# Designing a minibinder for cilia/flagella-associated protein 20

The target, cilia/flagella-associated protein 20/WDR90/C3orf67 from Glomeromycetes: MVIEINSPDIKSTYITCPSQLNRTLGIKLPILVLIVKNVKKYFTFEVQIMDDKNIKRRFRASNFQTSTRVKSYICTMPLRMDEGWNQIQFNLADFTRRAFSTNYVETLRVQIHANCRLRRVYFADRVYAEDELPPEMKLWLPEEKKDEGEQKGQK

The starting minibinder, 76 residues long: GEEEEEELKKLIKEVEKALEEAAKKGDPDVFTLLLLLNILKGALSGKSGVKNAEVKFEFKGKSYSLDLAKVKFKKQ

Computed backbone of the complex, before any changes:
Amino acid sequence: MVIEINSPDIKSTYITCPSQLNRTLGIKLPILVLIVKNVKKYFTFEVQIMDDKNIKRRFRASNFQTSTRVKSYICTMPLRMDEGWNQIQFNLADFTRRAFSTNYVETLRVQIHANCRLRRVYFADRVYAEDELPPEMKLWLPEEKKDEGEQKGQK
Amino acid sequence: GEEEEEELKKLIKEVEKALEEAAKKGDPDVFTLLLLLNILKGALSGKSGVKNAEVKFEFKGKSYSLDLAKVKFKKQ
């Protein structure tokens, strides 16, 4: 399954989960994983977490950000993306400790901006190398998409 | 139109069922399905966080295109 989000207005165009502002996810697993295609456009995602001081903190990652900037309630950081499909593993526990000197408790919200192609978004208990994943969870990415075909159906 | 709204409601129910099944077996697609469900419910209620956007996705072998500014539902 691939979800595409297309818009000329990247600042105001995003998917937020949960969609209701008064609700939260409550996900304890500390590793956020995105399988996302680099479409050679600006890409941003944001995750809001709760820490052990009961403070909501946000991480914003963008492929147009050049350096990490930490403020009281938000950490903005660069996102390196190679050509094609990328597996981005975001260790929320590690980033919370490093950015805010506090401990991760849970994820409250995930927000993903246009423009992007998302194959999968999930949470994990640790960072896995690709050869450690069960076969059903392995990153299914064509090495290169040339003349083979395209996104018609699954691979 | 009302026909498009009914098709969207039907699709939402199918995605909800797939989400429940995925959650029972710890399927890695649980959150991706939840994300899709949030998109569809936002489109139905008119309270989408996505303006002037086209969202395309595949579900159970069918391709869909959703114009969130107009709550328009197309099969691709």
């Amino acid at each position: 399954m691939v979800i595409e989000i297309n818009s000329p207005d990247i600042k105001s165009t995003y998917i937020t989960c949960p969609s209701q502002l008064n609700r939260t996810l409550g996900i304890k697993l500390p590793i956020l994983v995105l399988i996302v295609k680099n479409v050679k456009k600006y890409f941003t995602f944001e995750v809001q977490i709760m820490d052990d001081k009961n403070i909501k903190r946000r991480f914003r990652a963008s492929n147009f950000q050049t350096s990490t900037r930490v403020k009281s309630y938000i950490c903005t950081m660069p996102l390196r993306m190679d050509e094609g499909w990328n597996q981005i593993q975001f260790n929320l526990a590690d980033f919370t400790r490093r950015a805010f000197s506090t401990n991760y408790v849970e994820t409250l919200r995930v927000q993903i901006h246009a423009n992007c192609r998302l194959r999968r978004v999930y949470f994990a208990d640790r960072v896995y190398a690709e050869d450690e994943l069960p076969p059903e969870m392995k990153l299914w990415l064509p090495e290169e998409k040339k003349d083979e075909g395209e996104q018609k159906g699954q691979k | 139109g009302e026909e498009e709204e009914e098709e969207l409601k039907k699709l939402i129910k199918e995605v909800e069922k797939a989400l429940e099944e995925a959650a029972k077996k710890g399927d890695p697609d649980v959150f991706t399905l939840l994300l899709l469900l949030n998109i569809l419910k936002g489109a139905l209620s008119g309270k989408s966080g996505v303006k002037n956007a086209e969202v395309k996705f595949e579900f159970k072998g069918k391709s869909y295109s959703l114009d969130l500014a107009k709550v328009k539902f197309k099969k691709q």

The site includes a largely hydrophobic patch around target Cys17 and Val121, an exposed strand from target Val2 to Asn6, and a stretch from target Ser12 to Ser19. The binder meets these with its second helix, its first strand and the intervening loop. Below, target residues are labelled as such, and all others are the binder's.

The structures and binding changes are computational predictions, not laboratory observations. Each round modifies the parent sequence, meaning the best design so far.

## The strand and its neighboring loop

Round 1. With L33S, G49K, E54Q and K56Y, binding would probably be severely compromised. In the parent sequence, Glu54 and Lys56 form backbone hydrogen bonds with target Asn6 and Glu4, while Leu33 and Gly49 only graze the target. The variant cannot be placed reliably, so its contacts offer no explanation, and it is dropped.

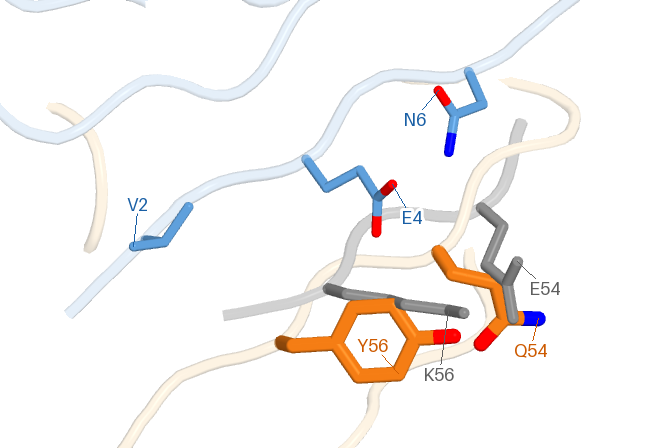
K56Y and E54Q near target Val2, Glu4 and Asn6, with old side chains gray, new ones orange and target residues blue. These views use one predicted model apiece and draw its polar contacts as dashes; only those that persist from model to model count as bonds in the text.

Round 2. When V50M and K56Y are introduced, predicted binding improves. Met50 lies against target Thr13 and Tyr14, where valine met target Tyr14 and Ile15. Tyr56 keeps the backbone pairing with target Glu4. Elsewhere, Leu35 gains contact with target Cys17 and Val121, and Glu58 pairs with target Val2, although Asn38 loses its bond to the backbone of target Ser19. Better helix packing and longer strand pairing may explain the gain. Both substitutions carry forward.

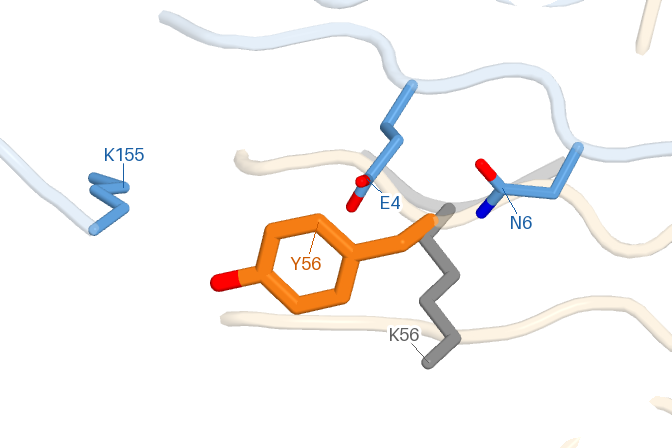
K56Y with target Glu4, Asn6 and Lys155.

Round 3. Swapping in G49S is expected to make a stronger binder. Glycine only brushes target Ser12, whereas serine rests against target Tyr14 and hydrogen-bonds to its backbone through both main chain and side chain. Lys47 gains a bond to the backbone of target Ser19, while Met50 leaves target Thr13 and Tyr14. Serine, less flexible than glycine and carrying a small hydroxyl, plausibly fastens the loop. It joins the parent sequence.

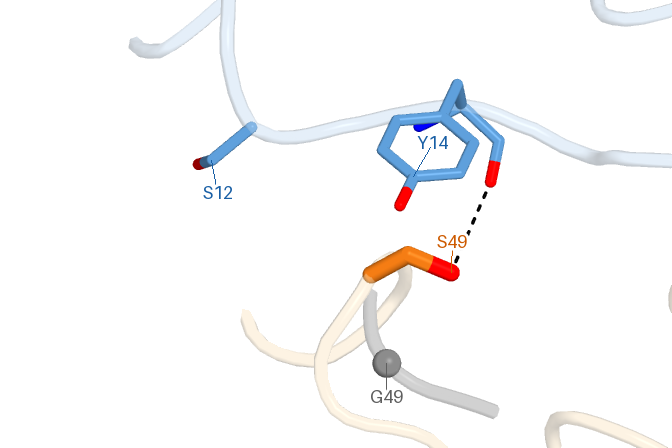
G49S with target Ser12 and Tyr14.

Round 4. Together, L19H, E54I, Y56K and L68A appear to improve modelled binding. Ile54 and the restored Lys56 preserve the strand pairing, and positions 19 and 68 have no lasting target contact before or after. The new contacts arise elsewhere: Leu36 meets target Ile3, Asn38 meets target Pro18, and Lys47 hydrogen-bonds to target Thr16. Isoleucine's preference for strands may help, but no substitution can be credited alone. All four are kept.

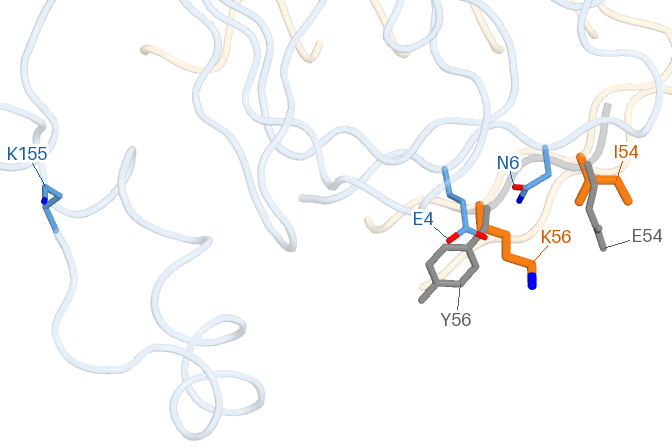
Y56K and E54I with target Glu4, Asn6 and Lys155.

Round 5. Under S49Y and A53Y, the interface is predicted to become much weaker. Tyr53 settles against target Thr13, which alanine scarcely reaches. Tyr49 still touches target Tyr14 but lacks serine's hydrogen bonds, and Lys47 releases target Thr16 and Ser19. Aromatic bulk seems a poor exchange for these bonds, and the parent sequence stays.

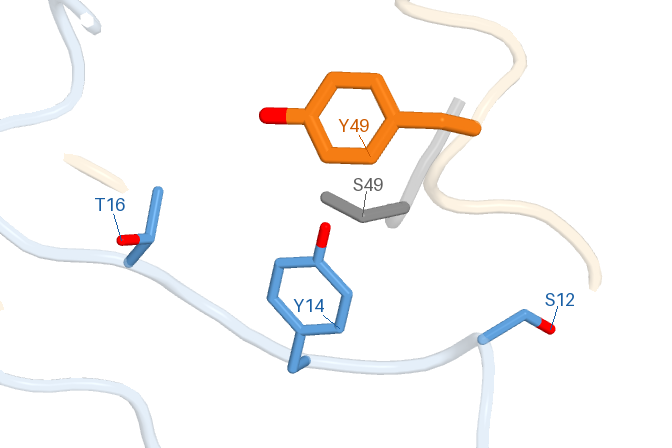
S49Y with target Ser12, Tyr14 and Thr16.

## The helix face and its flanking contacts

Round 6. Relative to the parent sequence, D29I, L35F, A53L and K56E seem to strongly disfavor complex formation in the model. Phe35 and Leu53 reach more hydrophobic surface, including target Ile15. However, Ile29 cannot keep aspartate's salt bridge to target Arg120, and Glu56 puts a negative charge beside target Glu4. The electrostatic cost may outweigh the added packing, and the set is discarded.

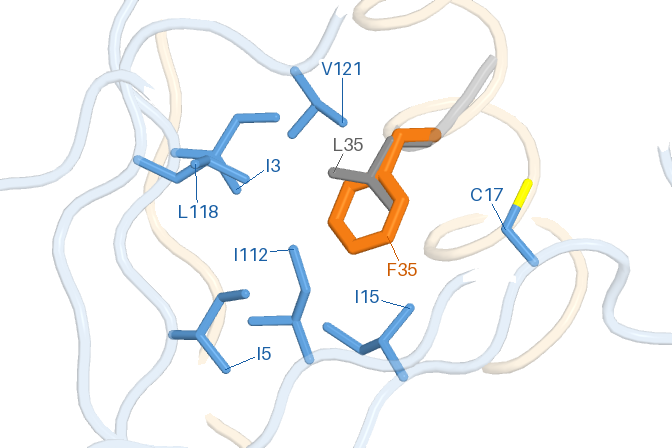
L35F among target Ile15, Cys17, Ile112, Leu118 and Val121.

Round 7. If L33Y and L36M were made, predicted binding would suffer greatly. Tyr33 stays on target Met1, but Met36 shifts there too, giving up leucine's contact with target Ile3. Asn38 loses its contact with target Pro18 and a bond to target Ser19, suggesting that the helix sits differently. Neither substitution is kept.

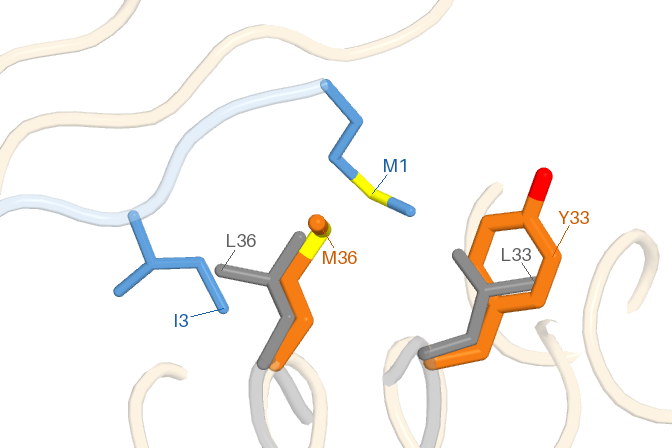
L36M and L33Y with target Met1 and Ile3.

Round 8. When L33Y, S48I, N52A and K56M enter the parent sequence, computed binding declines sharply. The substituted positions keep nearly the same contacts, but Lys47 loses its bonds to target Thr16 and Ser19. A disturbed loop could contribute, as could removing the positive charge near target Glu4. The variant is set aside.

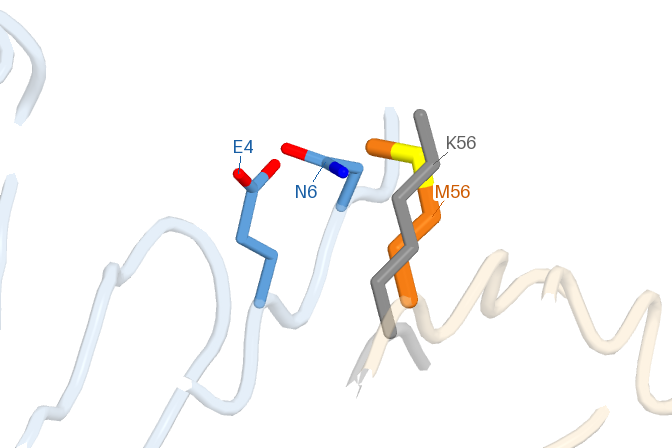
K56M with target Glu4 and Asn6.

Round 9. Swapping in S49R and N52A is expected to leave a far weaker binder. Arg49 keeps the main-chain pairing with target Tyr14, but its side chain bonds to that tyrosine's side chain instead of its backbone. Position 52 remains peripheral. Lys47 again lets go of target Thr16 and Ser19, so a long residue at 49 may distort the loop. The parent sequence stands.

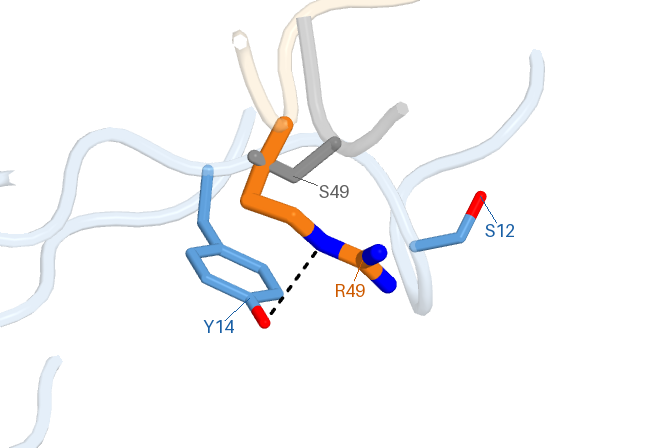
S49R with target Ser12 and Tyr14.

Round 10. F31N appears to impair predicted binding severely. The phenyl ring nestles among target Cys17, Leu25, Ile27, Val110, Val121 and Phe123. Small, polar asparagine only skims this pocket, and Leu35 also loses target Val121. Because the substitution is made alone, it is good evidence that filling the pocket matters. Phe31 stays.

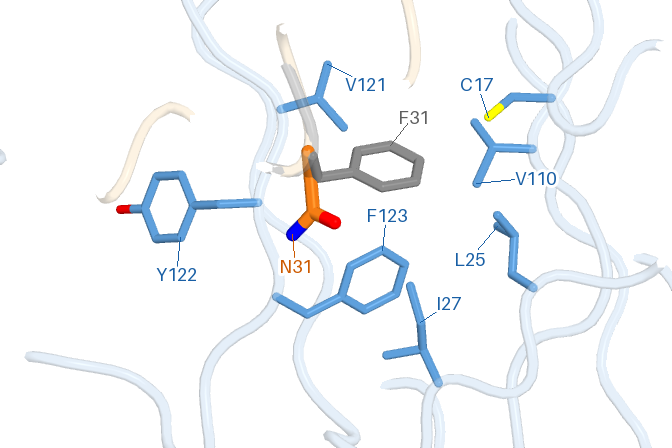
F31N among target Cys17, Leu25, Ile27, Val110, Val121 and Phe123.

Round 11. Under D29V, L34F, L35R and N38Q, the modelled interface becomes far weaker. No dependable bound arrangement emerges. The set removes the salt bridge to target Arg120, alters the residue bonding to target Ser19, and puts bulk and charge where leucines cover target Cys17. Any of these could be costly, and none carries forward.

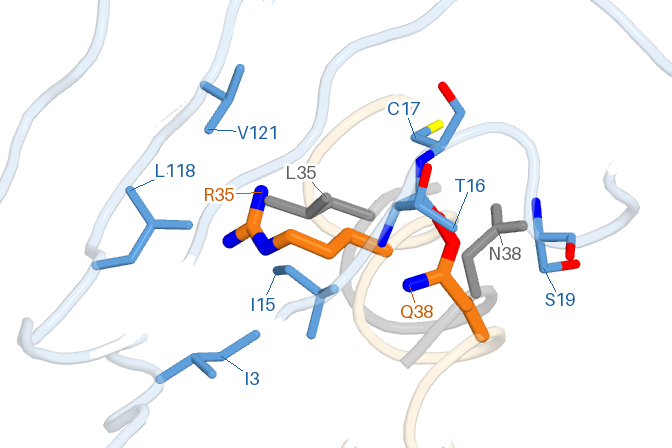
N38Q and L35R with target Ile15, Cys17, Ser19 and Val121.

## Across the strand, loops and helix

Round 12. Compared with the parent sequence, I54W and F57A are predicted to disfavor the complex strongly. Trp54 keeps its backbone bond to target Asn6 and adds side-chain contact, but Ala57 cannot reach target Ile3 as phenylalanine does. Asn38 also slips from target Cys17 and Pro18. Lost packing is a plausible cause, and the pair is dropped.

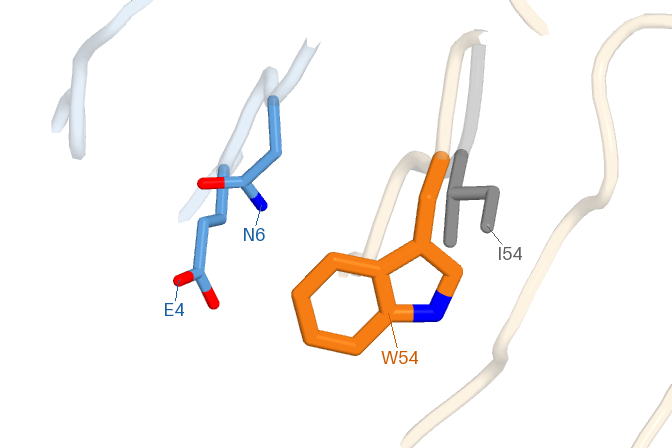
I54W with target Glu4 and Asn6.

Round 13. With D29S, F31M, L33K and L36M, binding would probably be badly compromised. The original residues engage target Arg120, the hydrophobic pocket, target Met1 and target Ile3, respectively. The variant's placement is too uncertain to show which change matters most. The parent sequence is retained.

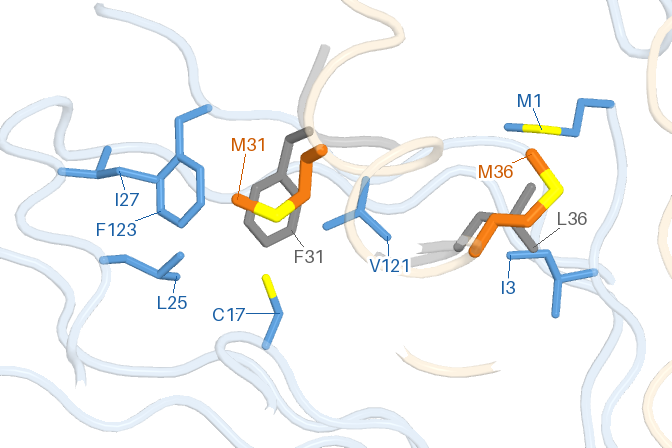
F31M and L36M with target Met1, Ile3, Cys17, Leu25 and Phe123.

Round 14. When N52Q and A53T are introduced, predicted binding declines. Both positions go from glancing to closer contact: Gln52 bonds to target Ser7 and leans on target Pro8, while Thr53 meets target Thr13. Lys47 loses its bond to target Thr16, which may offset these gains, though the contacts do not settle the matter. The pair is not adopted.

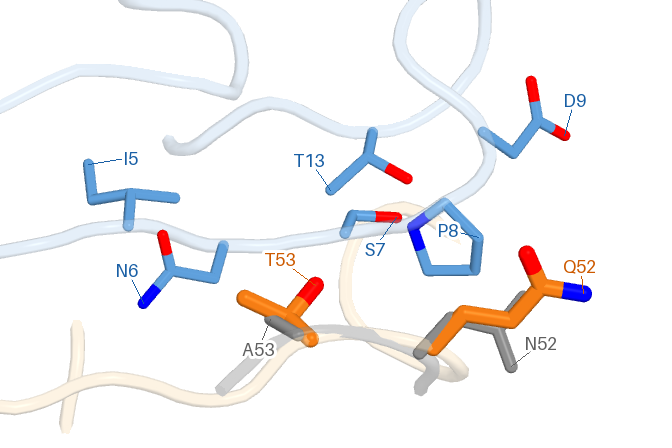
N52Q and A53T with target Asn6, Ser7, Pro8 and Thr13.

Round 15. Swapping in P28F, S49L, M50V and N52R is expected to give a much weaker binder. Phe28 adds target Tyr122 and Pro134 to proline's contact with target Met137, and Val50 and Arg52 gain backbone bonds to target Tyr14 and Ser7. Yet the hydrogen bonds from positions 47 and 49 disappear, and Leu36 leaves target Ile3. These losses seem to dominate, and the set is discarded.

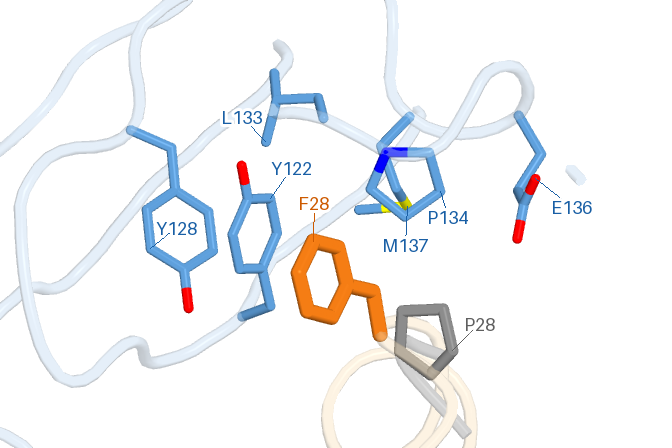
P28F with target Tyr122, Pro134, Glu136 and Met137.

Round 16. P28Y, N38M, S49L and I54H appear to impair computed binding greatly. Tyr28 trades target Met137 for target Tyr122, and His54 preserves the strand pairing. Met38 and Leu49 still touch the target but forfeit the hydrogen bonds to target Ser19 and Tyr14, and the Lys47 bonds go too. Losing this polar network is a likely cause. Nothing carries forward.

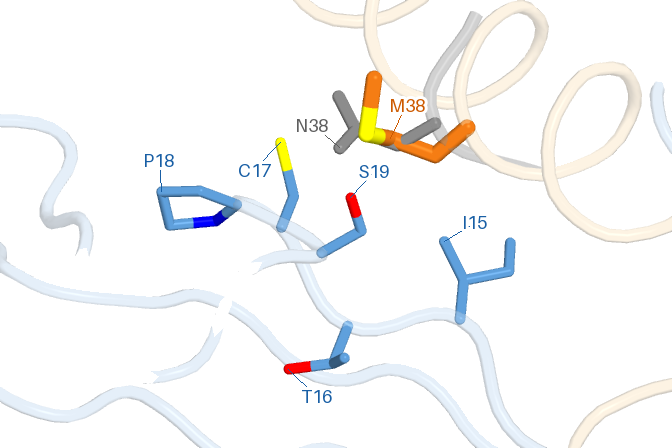
N38M with target Cys17, Pro18 and Ser19.

Round 17. Under L35M, S49K, M50L and A53G, the interface is predicted to weaken greatly. Met35 extends to target Ile15 and Ile112, Leu50 stays on target Ile15, and Gly53 remains marginal. Lys49 keeps the main-chain pairing with target Tyr14 but lacks serine's hydroxyl bond. The Lys47 bonds and Leu36's contact with target Ile3 also vanish, apparently at a cost the extra packing cannot repay. The parent sequence stays.

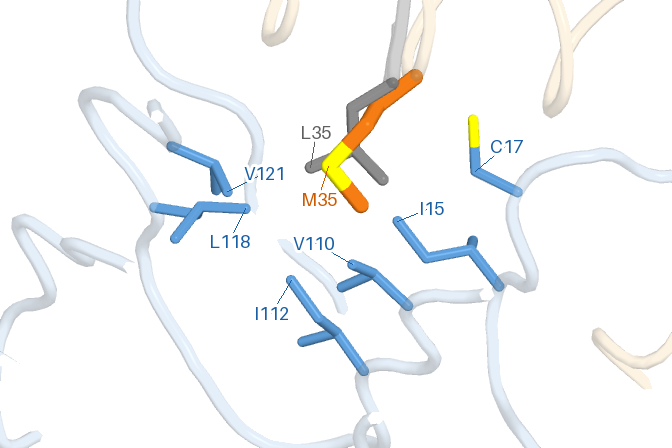
L35M with target Ile15, Cys17, Ile112 and Val121.

Round 18. Relative to the parent sequence, L33I, I54H, F57P and E58K seem to disfavor the modelled complex heavily. The variant has no trustworthy position on the target. Proline removes the ring that covers target Ile3 and, lacking a backbone NH, may disrupt the strand, but its effect is not isolated. The set is dropped.

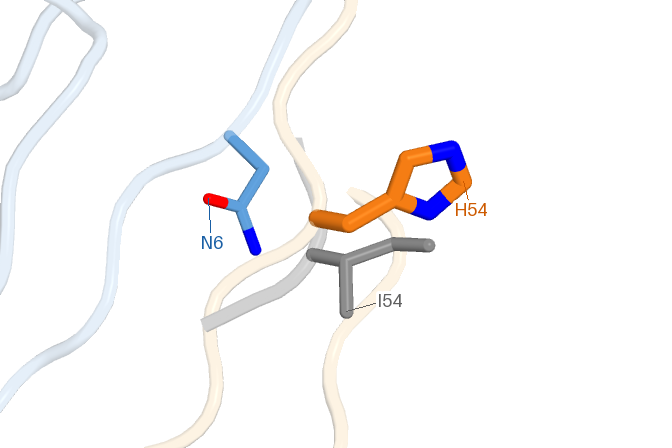
I54H with target Asn6.

## The whole interface

The best design comes from round 4 and is predicted to bind far better than the start, with a confidently modelled interface. It carries L19H, G49S, V50M, E54I and L68A.

Its sequence: GEEEEEELKKLIKEVEKAHEEAAKKGDPDVFTLLLLLNILKGALSGKSSMKNAIVKFEFKGKSYSLDAAKVKFKKQ

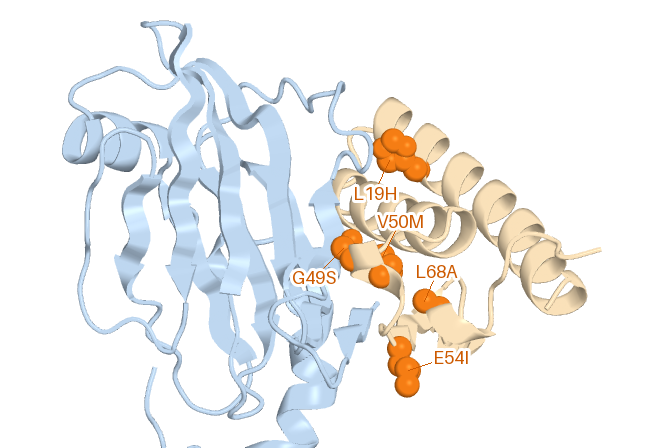
The final complex, with the target pale blue, the binder pale orange and side chains that differ from the start as orange spheres.

The predictions favor a hydrophobic helix face, with Phe31 filling the pocket, Leu34 and Leu35 over target Cys17, and Leu36 joining the strand's Phe57 on target Ile3. Polar partners frame this face: Asp29 for target Arg120, Thr32 for the backbone of target Val121, and Asn38 for target Ser19. In the loop, they favor a small hydrogen-bonding serine at 49, with Lys47 reaching target Thr16 and Ser19. Positions 54 and 56 pair through their backbones and keep that pairing with various side chains.

The evidence is clearest for Phe31 and Ser49, each tested alone. The rest comes from modelled contacts and combined substitutions. Overall, the predictions argue against a small polar residue at 31, bulk at 49, loss of the acid at 29 or the ring at 57, a negative charge beside target Glu4, and extra packing gained at the expense of the loop's hydrogen bonds.